# Nanobody variants against a Flavobacteriaceae KTSC domain-containing protein

Target sequence: MERYRNSSGNSPITHFHISDNSISVWFKDGKKNPYIYPVYEIGNYHFQQLIQRAISGKGLSSYINQNVRNDFIK

Starting nanobody, numbered sequentially along the chain: QVQLVESGGGLVQAGDSLRLSCAASGRTSNNQGIGWFRQALGKEREFVAVIAWSLDVTYYTDSVKGRFTISRDNAKNTVYLQMNSLKPEDTAVYYCARVDLSYFNRILRGEGIDYWGQGTQVTVSS

The two are predicted to dock like this:
């Protein structure tokens, strides 16, 4: 589990973890942490976008909300 | 038994360009990649850039953003670092290494690297 750098300081995301076929995201006060986004659900394009934003420390929460809001494992 | 060979270093003037190459074999998962690191005389080794082998994912340290571009040629099992607008501060021995993006913050600290080659010297004169 890696700390999200939160470059803006305003993201609710605290941590992430990149695995071979999914990305897990922890939200401050999240009731289901971690939120797991598998590549088989979101597709390779969104998977790459989530990873890029996670390692950049910018724009991950907004991207999730706009593109994959409910596509985590329940 | 992973062999990584860096090449392409040299002596150049400020403002010049160089392209470094990292010949590397094998890829095993989406979260694997190649990182470039550098060590200036008397300083600790520092992270420069990383690229994933199988994803369109890159990351650069702030001091090289906009000047350096990391890329790959999967057919040749080679990763490149295109260094433009070189500055004397870029003078260092440059190393490539296999990295695991699952441990990204460790990559930024140069930790968890099992093997360091001899590197390739880049010298930028003013």
């Amino acid at each position: 589990m890696e700390r999200y750098r939160n470059s803006s300081g305003n993201s609710p995301i605290t941590h992430f973890h990149i695995s071979d076929n999914s990305i897990s995201v922890w939200f401050k006060d999240g009731k289901k942490n971690p939120y797991i986004y598998p590549v088989y659900e979101i597709g390779n394009y969104h998977f790459q976008q989530l990873i890029q934003r996670a390692i950049s420390g910018k724009g991950l929460s907004s991207y999730i909300n706009q593109n994959v809001r409910n596509d985590f494992i329940k | 038994q992973v062999q990584l060979v860096e090449s392409g270093g040299g002596l150049v003037q400020a403002g010049d360009s160089l392209r470094l190459s990292c010949a590397a074999s094998g890829r095993t998962s989406n979260n694997q990649g190649i990182g470039w690191f550098r060590q200036a005389l008397g300083k600790e080794r520092e992270f420069v850039a990383v690229i994933a082998w199988s994803l369109d994912v890159t990351y650069y340290t702030d001091s090289v953003k906009g000047r350096f571009t990391i890329s790959r040629d999967n057919a040749k099992n080679t990763v490149y670092l295109q260094m433009n607008s070189l500055k004397p501060e870029d003078t260092a021995v440059y190393y490539c290494a296999r990295v695991d993006l699952s441990y990204f913050n460790r990559i930024l600290r140069g930790e968890g690297i099992d093997y360091w080659g001899q590197g390739t010297q880049v010298t930028v004169s003013s």

Nothing here was measured: all structures and binding effects are a model's predictions.

## Phe104→Glu

Problem: The nanobody's Phe104, in CDR3, rests against the target's Ile55. Does Phe104→Glu reduce predicted binding relative to the starting design, our first template?

Solution: Yes, sharply. No reliable complex emerges, probably because a charged carboxylate is a poor partner for hydrophobic Ile55.

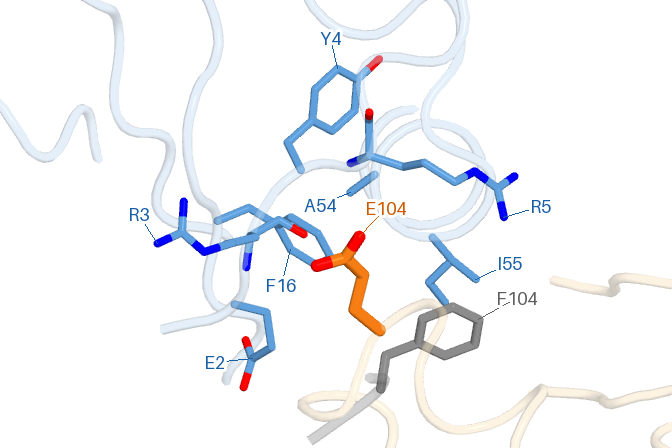
Phe104→Glu near the target's Glu2, Phe16 and Ile55, with the old side chain gray, the new one orange and target residues blue. Each close-up shows one of several predicted models, with close polar atoms joined by dashes; the text goes by what most predictions agree on, which may be fewer bonds.

## Asp56→Glu/Tyr59→Ser

Problem: In CDR2, Asp56's backbone hydrogen-bonds to the target's Gln48, while Tyr59 bonds to target Arg5 and lies against Arg5, Ile55 and Ser56. Can I order Asp56→Glu/Tyr59→Ser without expecting to lose binding?

Solution: No, binding likely drops. Glu56 keeps the backbone bond and leans on Gln48, but Ser59 only grazes Ile55. Losing the ring's reach is a plausible cause, though neither mutation is tested alone.

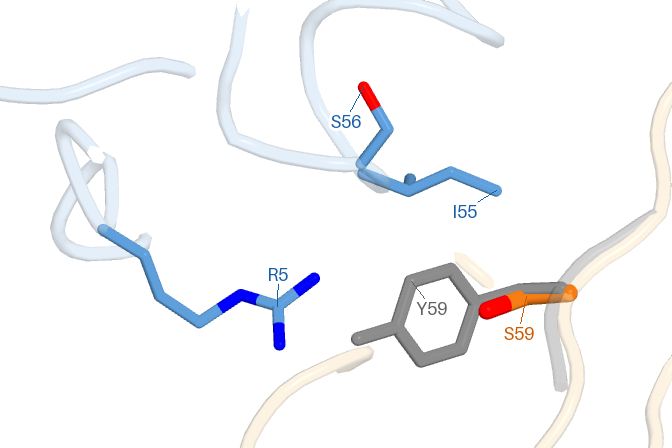
Tyr59→Ser beside the target's Arg5, Ile55 and Ser56.

## Asn31→Ser

Problem: Asn31, in CDR1, brushes the target's Ile18, Ser19 and Asp20. I only have budget for predicted improvements. Does Asn31→Ser qualify?

Solution: It qualifies; predicted binding goes up, and this variant becomes the template. Ser31 makes the same faint contacts, while the nanobody's Val57 gains contact with target Gln52. A smaller side chain may let the loops settle closer.

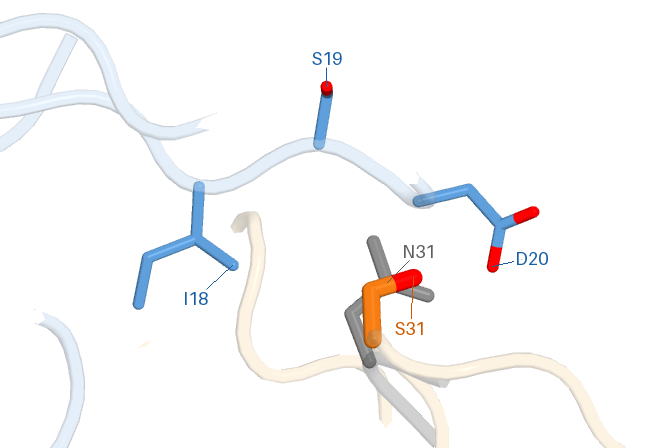
Asn31→Ser beside the target's Ile18, Ser19 and Asp20.

## Leu55→Gln

Problem: Leu55, in CDR2, sits against Phe47 and Gln48 on a target helix. Is Leu55→Gln predicted to bind more strongly than the template?

Solution: No, far more weakly, and the model cannot place the nanobody with confidence. A polar amide presumably covers Phe47 less well than leucine's hydrocarbon does.

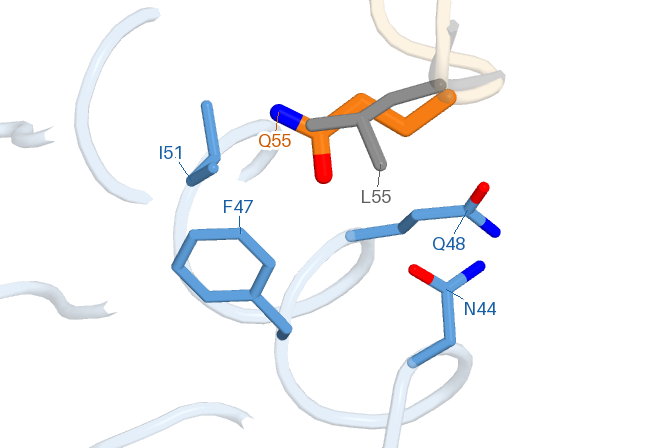
Leu55→Gln, overlaid on the template's pose, near the target's Phe47, Gln48 and Ile51.

## Phe104→Tyr

Problem: Phe104 contacts the target's Ile55. Does Phe104→Tyr do anything to predicted binding?

Solution: Yes, it weakens it greatly. Tyr104 still meets Ile55, but the nanobody loses Asn30's backbone bond to target Asp20 and Asn105's packing against target Glu2. Accommodating the added hydroxyl may shift the whole fit.

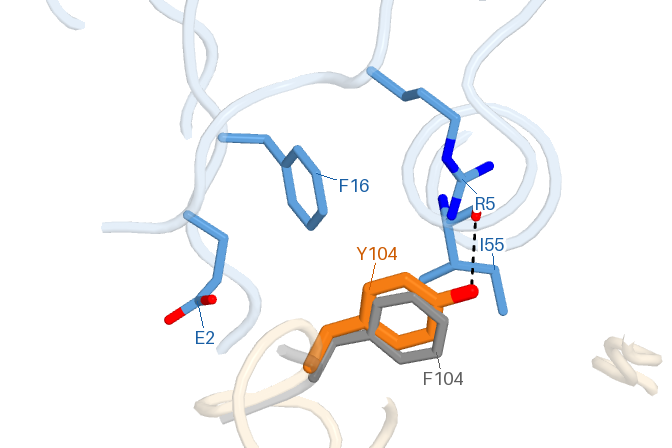
Phe104→Tyr among the target's Glu2, Arg5, Phe16 and Ile55.

## Asp56→Leu

Problem: Asp56 bonds through its backbone to the target's Gln48. Does Asp56→Leu reduce predicted binding?

Solution: Yes, it reduces it. The bond disappears, and Leu56 merely skims the target's Gln48 and Gln52. Leucine may move the loop's backbone while offering little to these polar neighbors.

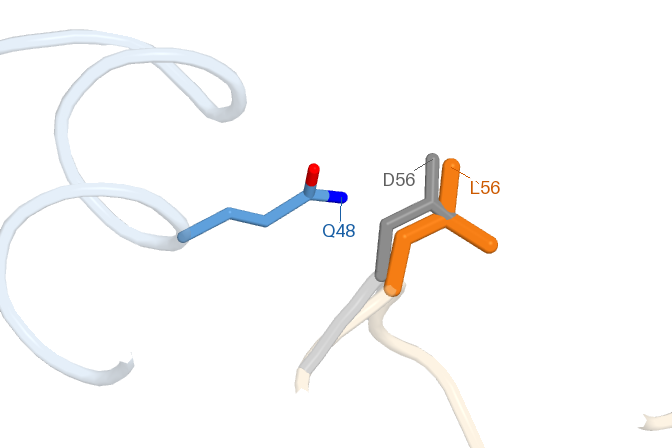
Asp56→Leu beside the target's Gln48.

## Asn105→Ser

Problem: Asn105, in CDR3, lies against the target's Glu2 and hydrogen-bonds to it through both backbone and side chain. Can I order Asn105→Ser without expecting to lose binding?

Solution: Yes, binding should improve, and this becomes the template. Ser105 keeps both bonds, and neighboring Phe104 now packs against Glu2 and bonds to it through its backbone, although Asn30 loses its backbone bond to target Asp20. The shorter serine seems to let CDR3 close around Glu2.

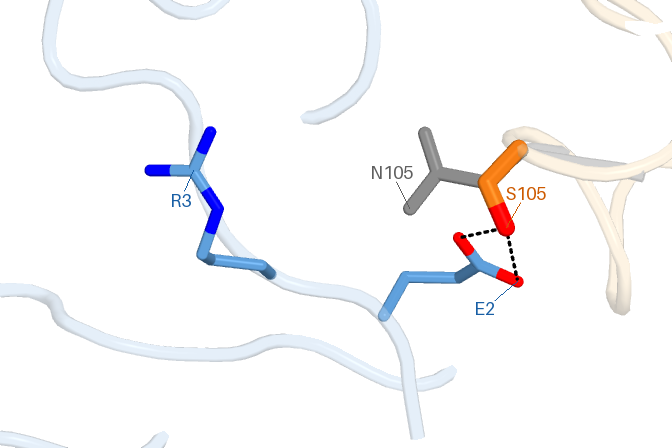
Asn105→Ser beside the target's Glu2 and Arg3.

## Ala52→Leu/Tyr103→Asn

Problem: Ala52, in CDR2, has no lasting contact with the target, and Tyr103, in CDR3, only grazes target Glu2. On a budget reserved for predicted gains, does Ala52→Leu/Tyr103→Asn qualify?

Solution: It does; predicted binding rises, and both mutations join the template. Neither new residue touches the target any more than before. CDR1 rearranges around target Asp20: Asn30 regains its backbone bond, while Ser29 and Ser31 lose hydrogen bonds. These contacts do not explain the gain, and neither mutation can be credited alone.

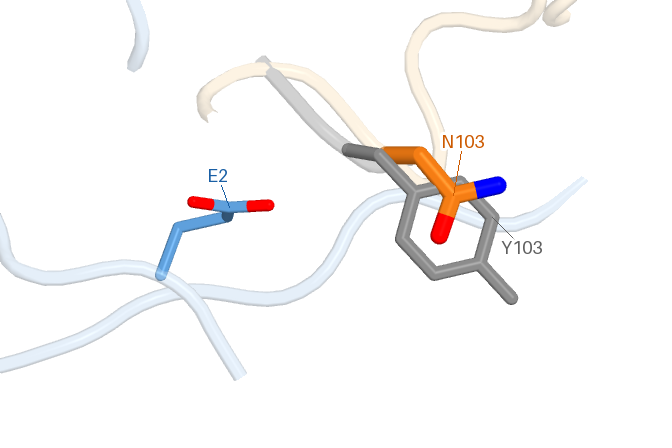
Tyr103→Asn near the target's Glu2.

## Thr58→Ser/Ser105→Lys

Problem: In CDR2, Thr58's backbone bonds to the target's Gln52, while Ser105 bonds to target Glu2 through backbone and side chain. Is Thr58→Ser/Ser105→Lys a stronger predicted binder than the template?

Solution: No, much weaker. Both backbone bonds survive, but Lys105 makes no side-chain bond to Glu2 despite its opposite charge. Lysine may be too long for this spot, though Ser58 could also contribute.

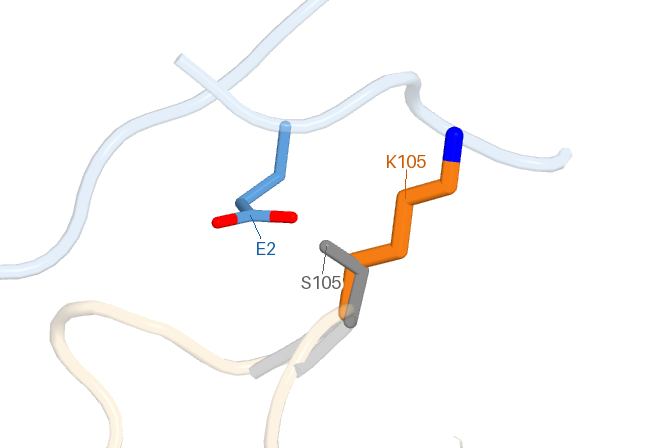
Ser105→Lys beside the target's Glu2.

## Asp56→Asn/Phe104→Ile

Problem: Asp56's backbone bonds to the target's Gln48. Phe104 packs against target Glu2 and Ile55, with a backbone bond to Glu2. Does Asp56→Asn/Phe104→Ile change predicted binding at all?

Solution: Yes, it weakens it severely. Asn56 keeps its bond. Ile104 touches Glu2 and target Phe16 but loses both Ile55 and the backbone bond. Branched isoleucine may fit the ring's place poorly, although removing Asp56's charge could matter too.

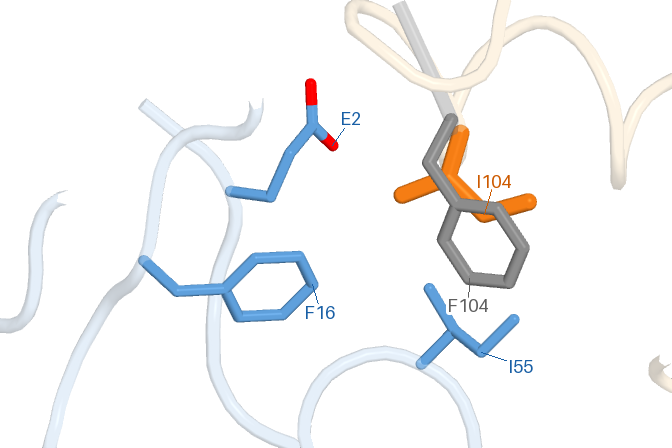
Phe104→Ile among the target's Glu2, Phe16 and Ile55.

## Phe104→Leu

Problem: Phe104 spans the target's Glu2 and Ile55. Does Phe104→Leu reduce predicted binding?

Solution: Yes, though less drastically than the other replacements here. Leu104 retains both contacts and the backbone bond to Glu2, and also reaches target Phe16. The contacts alone do not explain the drop; a flat ring may simply fill the space better.

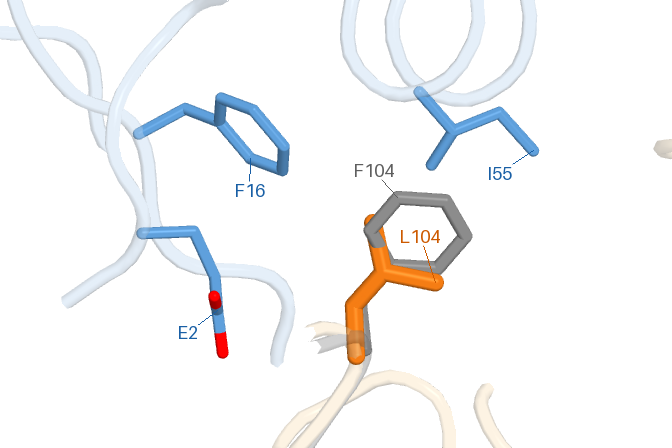
Phe104→Leu among the target's Glu2, Phe16 and Ile55.

## Tyr59→Arg

Problem: Tyr59 hydrogen-bonds to the target's Arg5 and rests on target Ile55. Can I order Tyr59→Arg and expect binding to hold?

Solution: No, binding likely falls steeply. Arg59 still touches Ile55 and bonds to its backbone, but it brings a positive charge close to Arg5, and Phe104 loses its backbone bond to target Glu2. Repulsion in place of the Arg5 hydrogen bond is the likely cost.

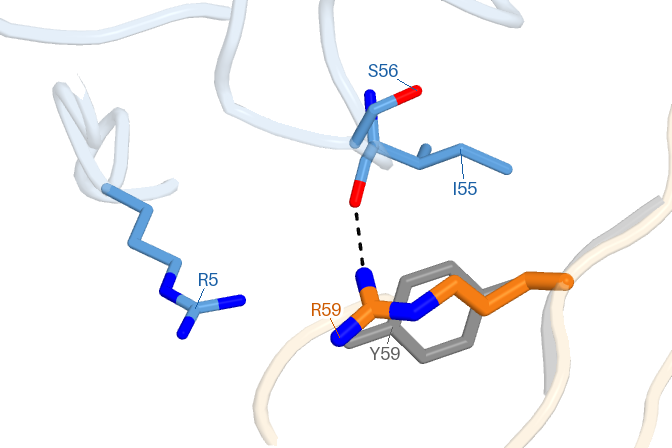
Tyr59→Arg beside the target's Arg5, Ile55 and Ser56.

## Phe104→Tyr on the current template

Problem: Phe104 now contacts the target's Glu2 as well as Ile55. If I can only pay for predicted improvements, does Phe104→Tyr qualify in this setting?

Solution: It doesn't; predicted binding again goes far down. Tyr104 packs against target Glu2, Phe16 and Ile55 and bonds to Ile55's backbone, but loses its own backbone bond to Glu2. Satisfying the hydroxyl may pull the residue out of position.

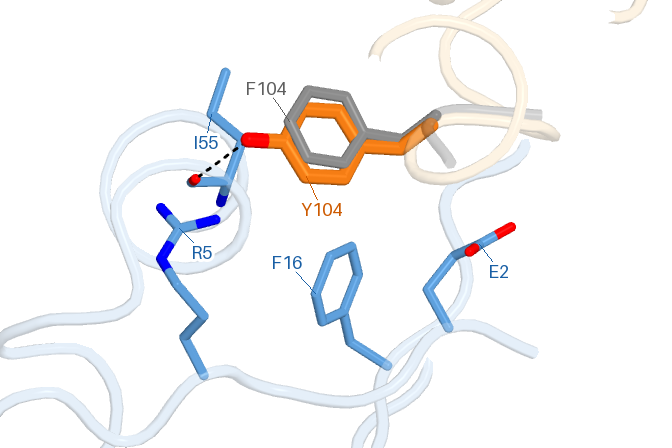
Phe104→Tyr among the target's Glu2, Arg5, Phe16 and Ile55.

## Ser31→Tyr

Problem: Ser31 lightly touches the target's Ile18, Ser19 and Asp20. Is Ser31→Tyr predicted to be stronger than the template?

Solution: No, far weaker, even though Tyr31 presses against Ser19 and Asp20. Since shrinking this residue helped earlier, the ring probably crowds that polar loop.

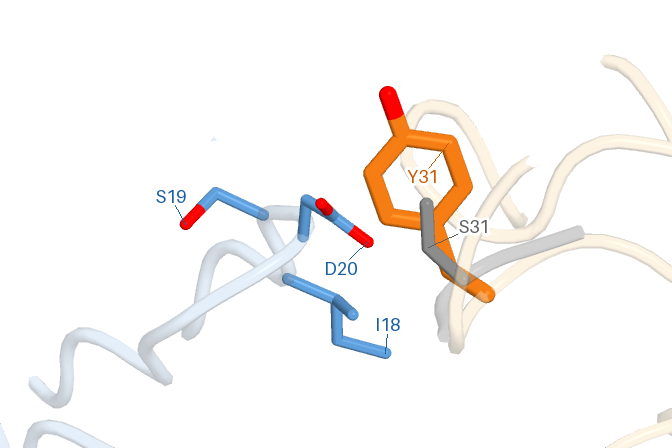
Ser31→Tyr beside the target's Ile18, Ser19 and Asp20.

## Leu55→Gly/Ser105→Leu

Problem: Leu55 covers the target's Phe47 and Gln48, and Ser105 hydrogen-bonds to target Glu2. Does Leu55→Gly/Ser105→Leu do anything to predicted binding?

Solution: Yes, it weakens it drastically, leaving no dependable pose. Glycine has no side chain to cover Phe47, and leucine's cannot hydrogen-bond to Glu2. Either loss might suffice.

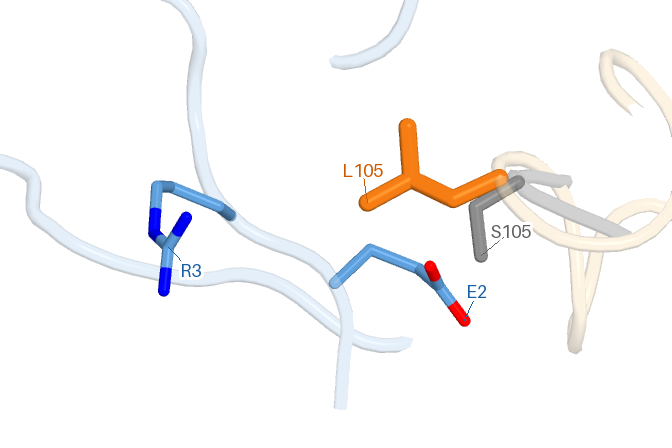
Ser105→Leu near the target's Glu2 and Arg3.

## Ser31→Glu/Thr58→Ile

Problem: Ser31 sits close to the target's Asp20, and Thr58's backbone bonds to target Gln52. Does Ser31→Glu/Thr58→Ile reduce predicted binding?

Solution: Yes, heavily, and the model settles on no clear complex. Glu31 might repel Asp20, or Ile58 might disturb CDR2; this variant cannot separate the two.

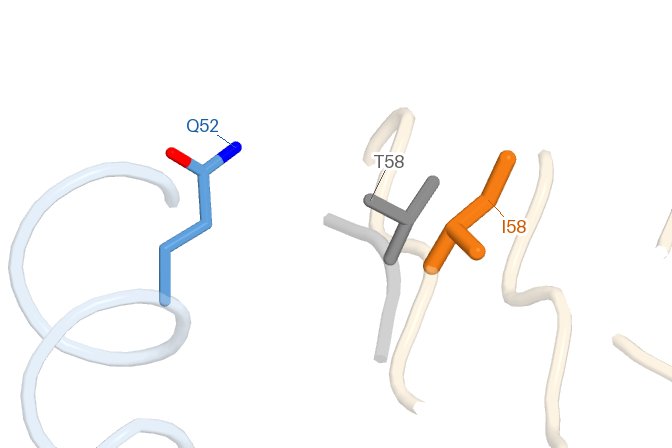
Thr58→Ile near the target's Gln52.

## What the target wants

The best design carries Asn31→Ser/Ala52→Leu/Tyr103→Asn/Asn105→Ser. It is predicted to bind far better than the start, with a confidently modelled interface.

Final sequence: QVQLVESGGGLVQAGDSLRLSCAASGRTSNSQGIGWFRQALGKEREFVAVILWSLDVTYYTDSVKGRFTISRDNAKNTVYLQMNSLKPEDTAVYYCARVDLSNFSRILRGEGIDYWGQGTQVTVSS

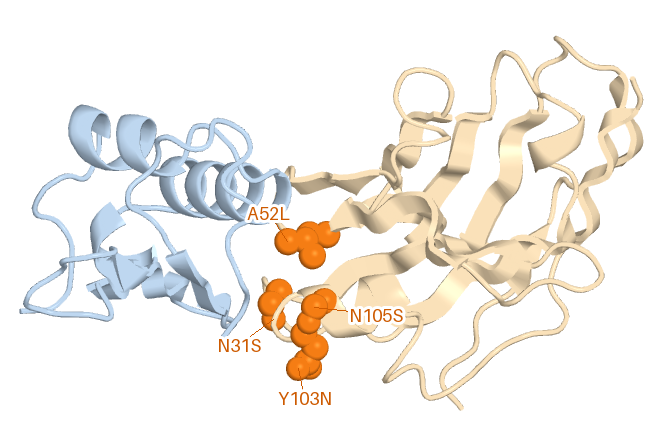
The final complex, with the target pale blue, the nanobody pale orange and side chains that differ from the start as orange spheres.

Along the target's helix, the predictions favor hydrophobic side chains in CDR2, with Leu55 on Phe47 and Val57 on Ile51, alongside backbone bonds from Asp56 to Gln48 and from Thr58 to Gln52. The nanobody's Tyr59 suits the spot between target Arg5 and Ile55.

In CDR3, they favor phenylalanine at 104, bridging target Glu2 and Ile55, and a small hydrogen-bonding serine at 105. In CDR1, they favor a small residue at 31, with Ser29 and Asn30 engaging target Asp20. Leu52 and Asn103 are supported only as a pair.

The predictions argue against a polar residue at nanobody position 55, leucine at 56, positive charge at 59 and bulk at 31. Every replacement tried for Phe104 also fares worse in the model, even those that touch more of the target.